Biochemist: The target is the Impact N-terminal domain-containing protein from Pinctada imbricata, possibly just one domain of it.

Target sequence: MAPRAEDVLTVDIREKDELDKMEMVNTKSLVEAGNKFKGSGMPVKCINDVRKMYKKVVSDASYAGANHNVLVYRTDEEDGFCDDSEFGAGKRLLSILRQKNVKNIAVVVSRWYGGRQIGPKRFDMMEKILFDVLNELKM

Starting minibinder: QLLSQYSEPERLANARIVLAKARRRSPGGKPSPEQLRQVVQGLVDEEVVTPAEGERVLAEALAERQ

Structural biologist: The structures and the effects on binding discussed here all come from computation, not measurement.

Biochemist: The binder's Q5 sits in a loop and makes no steady target contact. What would you expect Q5E to do to binding?

Structural biologist: Probably strengthen it, going by the prediction. E5 forms salt bridges with the target's K91 and R92, and the binder's L2 now rests against target F123. The added negative charge likely anchors this loop to the basic pair. This design becomes the parent sequence.

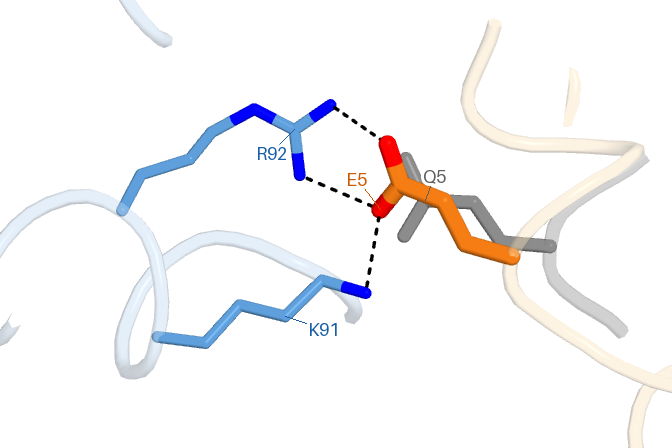
Q5E beside target K91 and R92, with the old side chain gray, the new one orange and target residues blue. Here and below, any dashes link polar atoms that lie close in one sampled model; the text goes by what most predictions agree on, which may be fewer bonds.

Biochemist: Is binding lost with E5N, which replaces that partner of K91 and R92?

Structural biologist: Yes, predicted binding declines sharply, and the binder cannot be placed reliably. Asparagine is neutral and shorter, so it presumably gives up both charge pairing and reach. E5 stays.

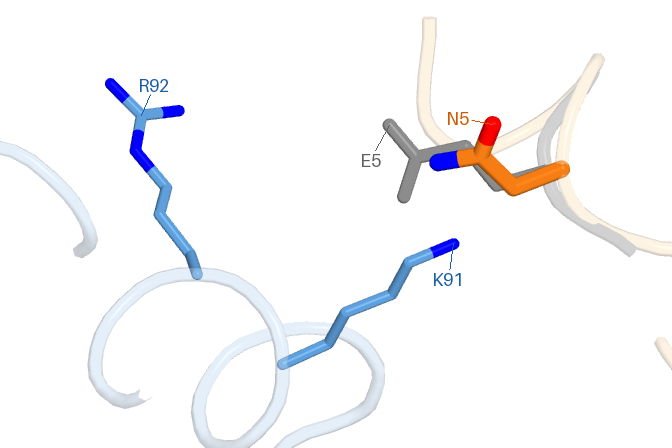
E5N with target K91 and R92.

Biochemist: The binder's E46, in helix 2, forms salt bridges with target R111 and R122, lies against Q117 and R122, and hydrogen-bonds to R122 through its backbone. It also sits near the like-charged target E86. Does E46T bind less or more avidly?

Structural biologist: Far less avidly in the prediction, with no dependable bound arrangement. Pairing with the arginines apparently outweighs any repulsion from E86, and a short, neutral threonine cannot supply it. E46 stays.

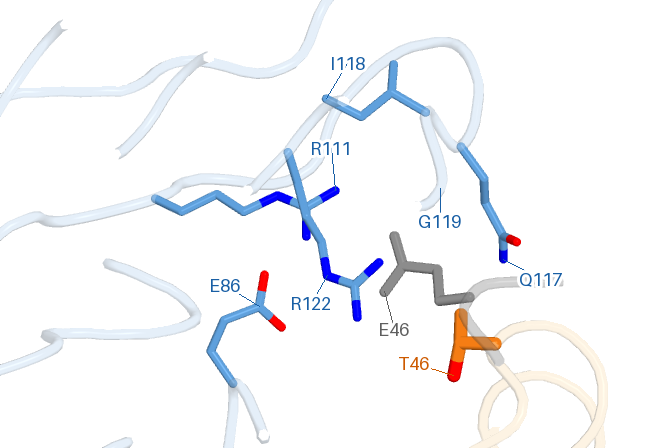
E46T with target E86, R111, Q117, I118, G119 and R122.

Biochemist: Back at the binder's E5, paired with target K91 and R92, what happens if we go with E5M?

Structural biologist: Modelled binding gets weaker, and the binder's position is uncertain. Methionine has length but no charge, which suggests that reach alone is insufficient. The parent sequence is unchanged.

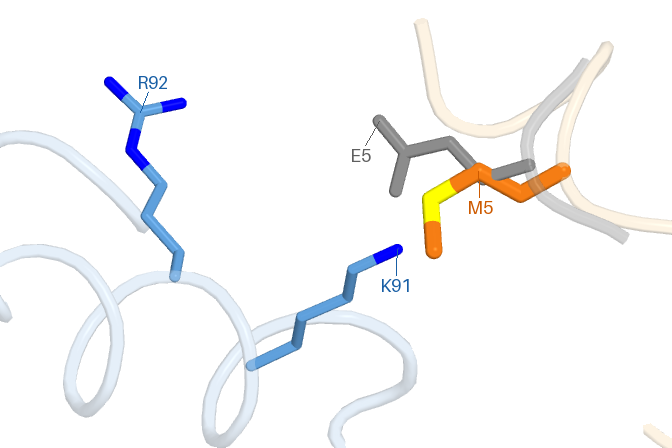
E5M with target K91 and R92.

Biochemist: Explain what E46W does, replacing the binder glutamate that engages target R111 and R122.

Structural biologist: It severely impairs predicted binding, leaving no trustworthy complex. Tryptophan can stack against arginine but cannot form salt bridges. With a small and a large neutral residue both faring badly, charge is the likely requirement. We keep E46.

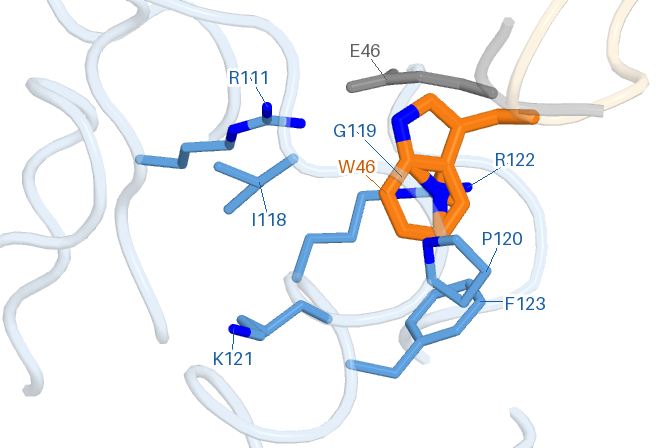
E46W with target R111, I118, G119, P120, K121, R122 and F123.

Biochemist: The binder's loop residue L2 lies against target F123. Is L2E a poorer binder than the parent sequence?

Structural biologist: Yes, a much poorer one by prediction, without a well-defined docking position. A carboxylate probably makes a poor substitute for leucine against an aromatic ring, so the benefit of acid at position 5 does not extend here. L2 stays.

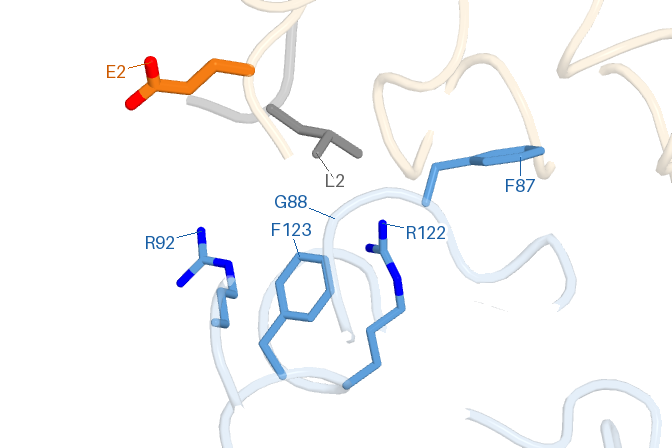
L2E with target F87, G88, R92, R122 and F123.

Biochemist: V18, in the binder's helix 1, touches target F87. What do you expect from V18Q?

Structural biologist: Much weaker computed binding, with no reliable placement. The binder's Y6, N14, I17, V18 and V48 gather around F87, and a longer, polar side chain probably disturbs that largely hydrophobic pocket. V18 is retained.

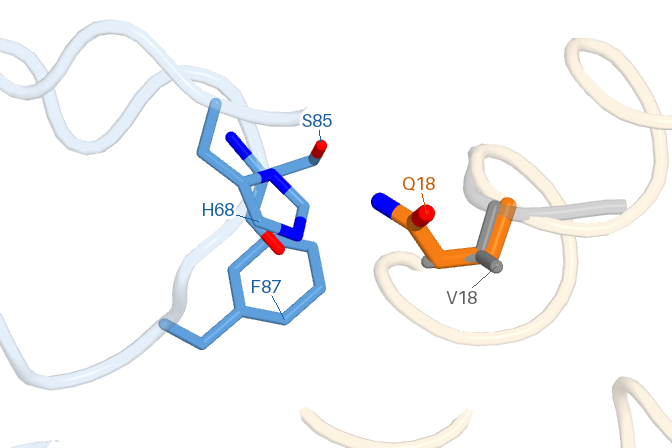
V18Q, laid onto the parent sequence's pose, with target H68, S85 and F87.

Biochemist: Is binding lost when that same valine against F87 is changed by V18D?

Structural biologist: Yes, it falls steeply in the model, and the bound arrangement is again unresolved. Aspartate is closer to valine in size, but burying its charge would be costly. Both replacements point to a need for a nonpolar residue, so valine stays.

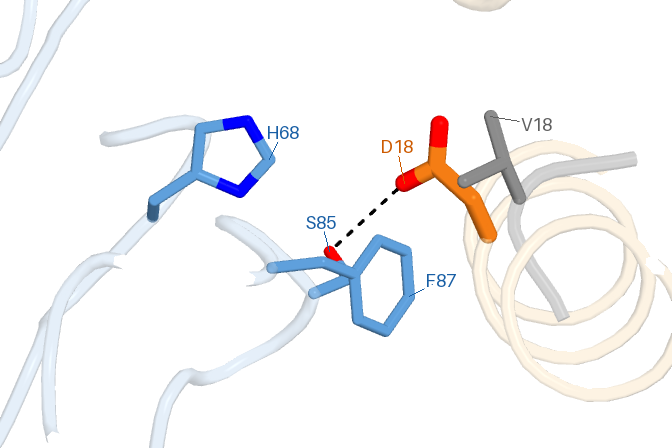
V18D with target H68, S85 and F87.

Biochemist: The binder's D45, in helix 2, has no steady target contact in the parent sequence. Does D45F bind less or more avidly?

Structural biologist: More avidly, the prediction says. F45 lies across the target's Q117, I118 and G119, while the binder's E46 loses its contact with Q117. The broad ring probably covers this uncharged loop better than aspartate can. D45F joins Q5E in the parent sequence.

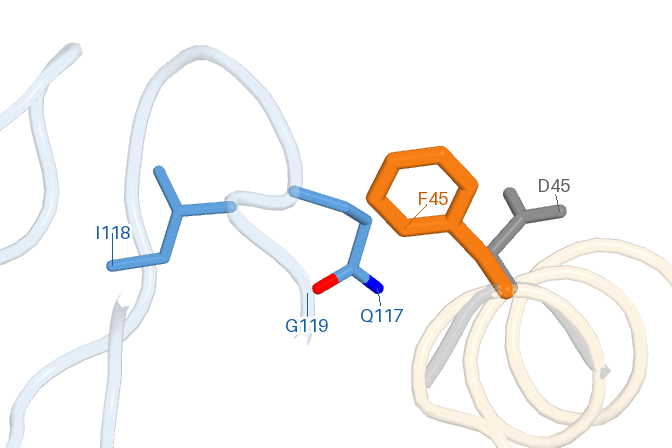
D45F with target Q117, I118 and G119.

Biochemist: The binder's E5 now leans on target K91 as well as pairing with K91 and R92. What happens with E5D?

Structural biologist: Predicted binding gets much weaker, and no convincing complex emerges. Aspartate keeps the charge but is one methylene shorter. Taken with asparagine and methionine, this suggests the site needs both charge and length. E5 stays.

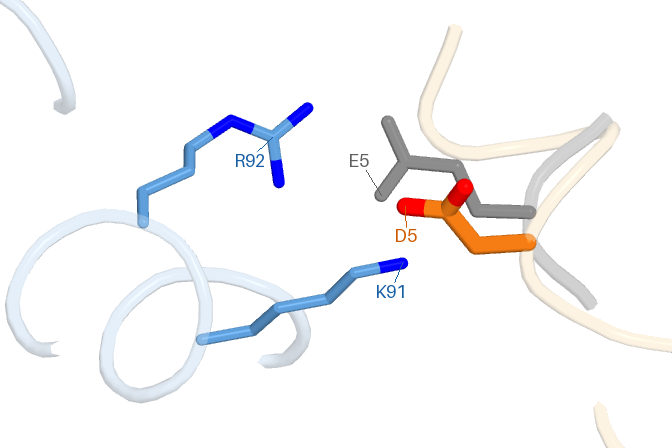
E5D with target K91 and R92.

Biochemist: R25, in the binder's helix 1, hydrogen-bonds to the backbone of target A66. Explain what R25I does.

Structural biologist: It impairs modelled binding. I25 makes no consistent target contact, probably because it is shorter and has no side-chain donor for the backbone. We keep R25.

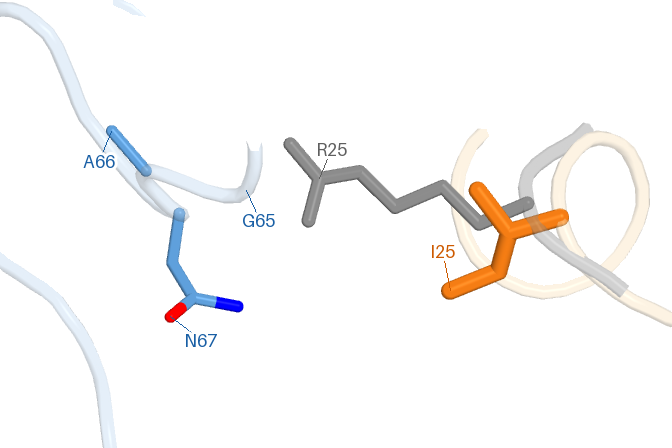
R25I with target G65, A66 and N67.

Biochemist: The binder's N14, also in helix 1, rests against target F87. Is N14F a poorer binder?

Structural biologist: Yes, far poorer in the prediction, and its placement is unreliable. Two aromatic rings can pair well, but this one may crowd the space F87 occupies. N14 stays.

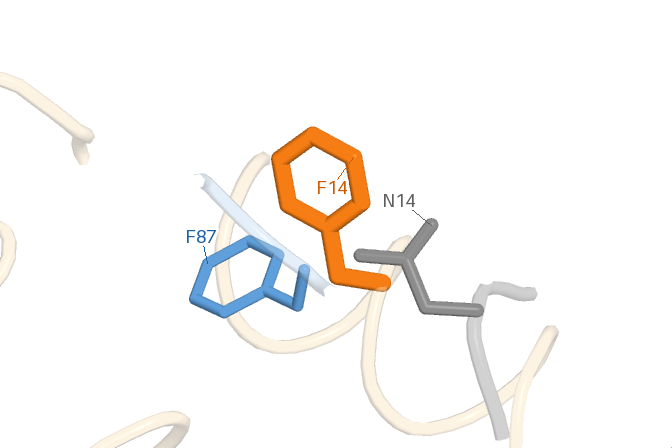
N14F with target F87.

Biochemist: The binder's loop residue V48 also contacts target F87. What would you expect of V48N?

Structural biologist: A large drop in predicted binding. N48 only grazes target F87 and R122, and the binder's I17 and V18 lose contact with F87. Binder R11 now touches that ring, and K21 and E46 gain hydrogen bonds to the backbone of target D84 and G119, respectively. These gains apparently cannot offset a loosened hydrophobic pocket. V48 stays.

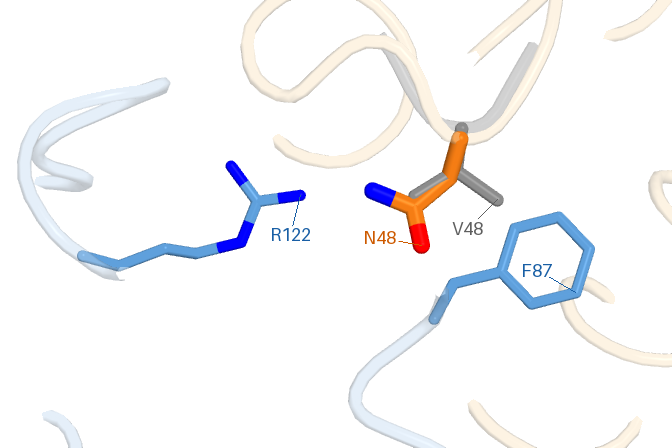
V48N with target F87 and R122.

Biochemist: Is binding lost with R25W, replacing the binder arginine that bonds to the backbone of target A66?

Structural biologist: Yes, computed binding declines. W25 finds no lasting contact despite its size and its ring NH. Together with isoleucine, that suggests this loop suits a long, flexible hydrogen-bond donor. R25 remains.

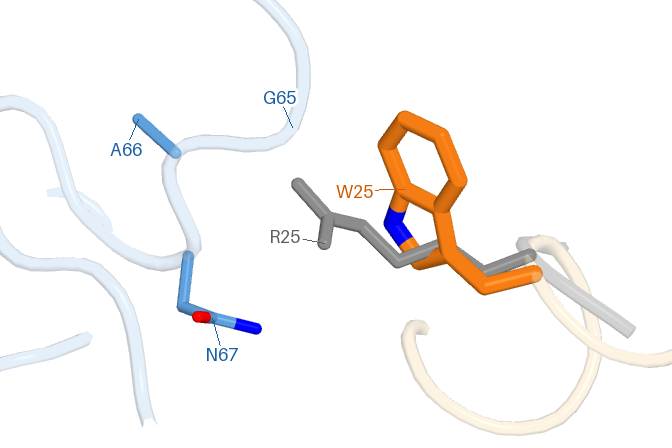
R25W with target G65, A66 and N67.

Biochemist: G42, in the binder's helix 2, only brushes target Q117. Does G42R bind less or more avidly?

Structural biologist: More avidly, as modelled. R42 lies against the target's Y113 and Q117, although it comes near the like-charged R111. The added contact seems to outweigh that repulsion, and replacing glycine may also steady the helix. G42R enters the parent sequence.

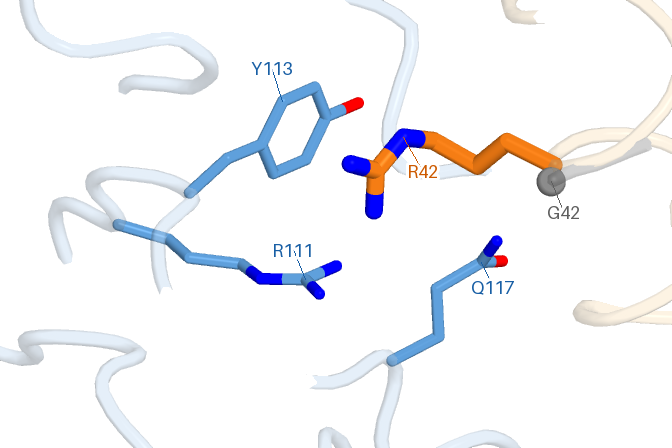
G42R with target R111, Y113 and Q117.

Biochemist: Its neighbor in the binder, L43, has no steady target contact. What happens if we go with L43I?

Structural biologist: Predicted binding improves. I43 makes no steady contact either, though the binder's K21 gains a hydrogen bond to the backbone of target D84. Altered packing within the binder is possible, but the contacts do not establish the cause. L43I is carried forward.

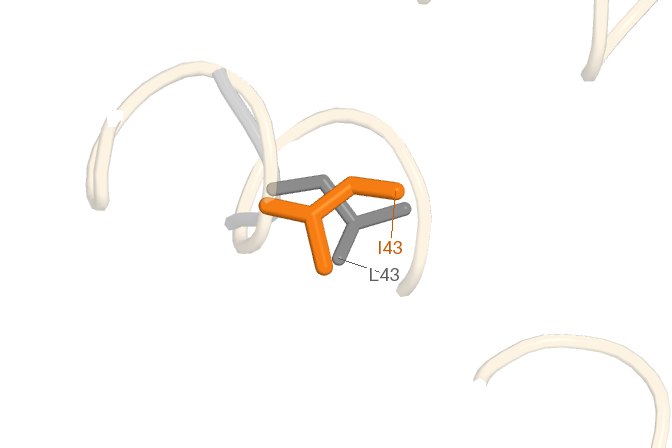
L43I, with no target residue close enough to be drawn.

Biochemist: The binder's R42 still lies against target Y113 and Q117, near R111. Explain what R42G does.

Structural biologist: It greatly impairs predicted binding. Glycine makes only glancing contact with Q117, and a salt bridge gained between binder E46 and target R122 does not compensate. This supports the inference that arginine's packing matters even with I43 present. R42 stays.

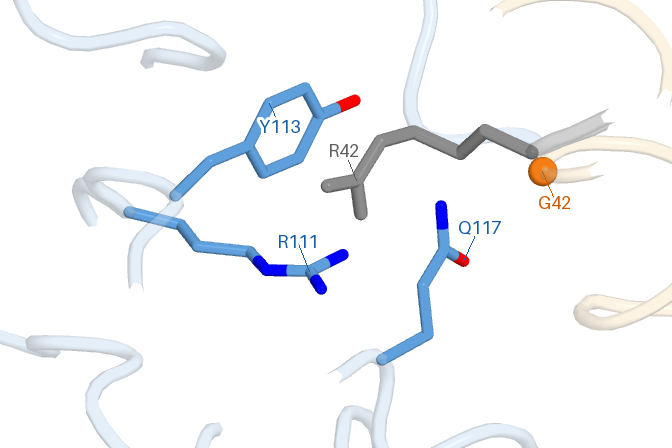
R42G with target R111, Y113 and Q117.

Biochemist: Which design is best overall?

Structural biologist: Q5E/G42R/L43I/D45F, which is predicted to bind far better than the starting design and has a confidently modelled interface.

Its sequence is: QLLSEYSEPERLANARIVLAKARRRSPGGKPSPEQLRQVVQRIVFEEVVTPAEGERVLAEALAERQ

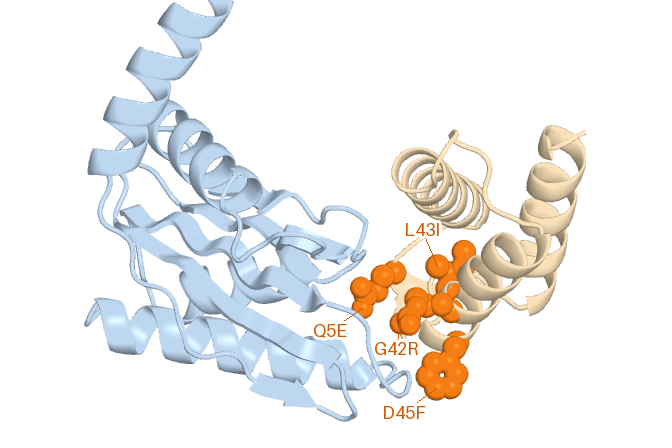
The whole final complex, with the target pale blue, the binder pale orange and side chains that differ from the start as orange spheres.

Biochemist: What does this target want from a binder?

Structural biologist: The predictions favor a snug, mostly nonpolar pocket around target F87, formed by binder Y6, N14, I17, V18 and V48. They disfavor polar replacements at 18 and 48 and a bulky ring at 14. Position 2 suits leucine, rather than an acid, against target F123.

They also favor glutamates at binder positions 5, facing target K91 and R92, and 46, beside target R111 and R122. Avoid neutral residues at either position, and even aspartate at 5.

Long, basic donors serve the target's loops: binder R25 bonds to the backbone of G65 and A66, while K21 engages N67, D84 and S85. K21, like Y6 and I17, is never varied, so its role rests on contacts alone. Avoid isoleucine or tryptophan at 25.

Finally, the predictions favor covering the region around target Q117 with large side chains, arginine rather than glycine at binder position 42 and phenylalanine rather than aspartate at 45, with isoleucine at 43 helping indirectly.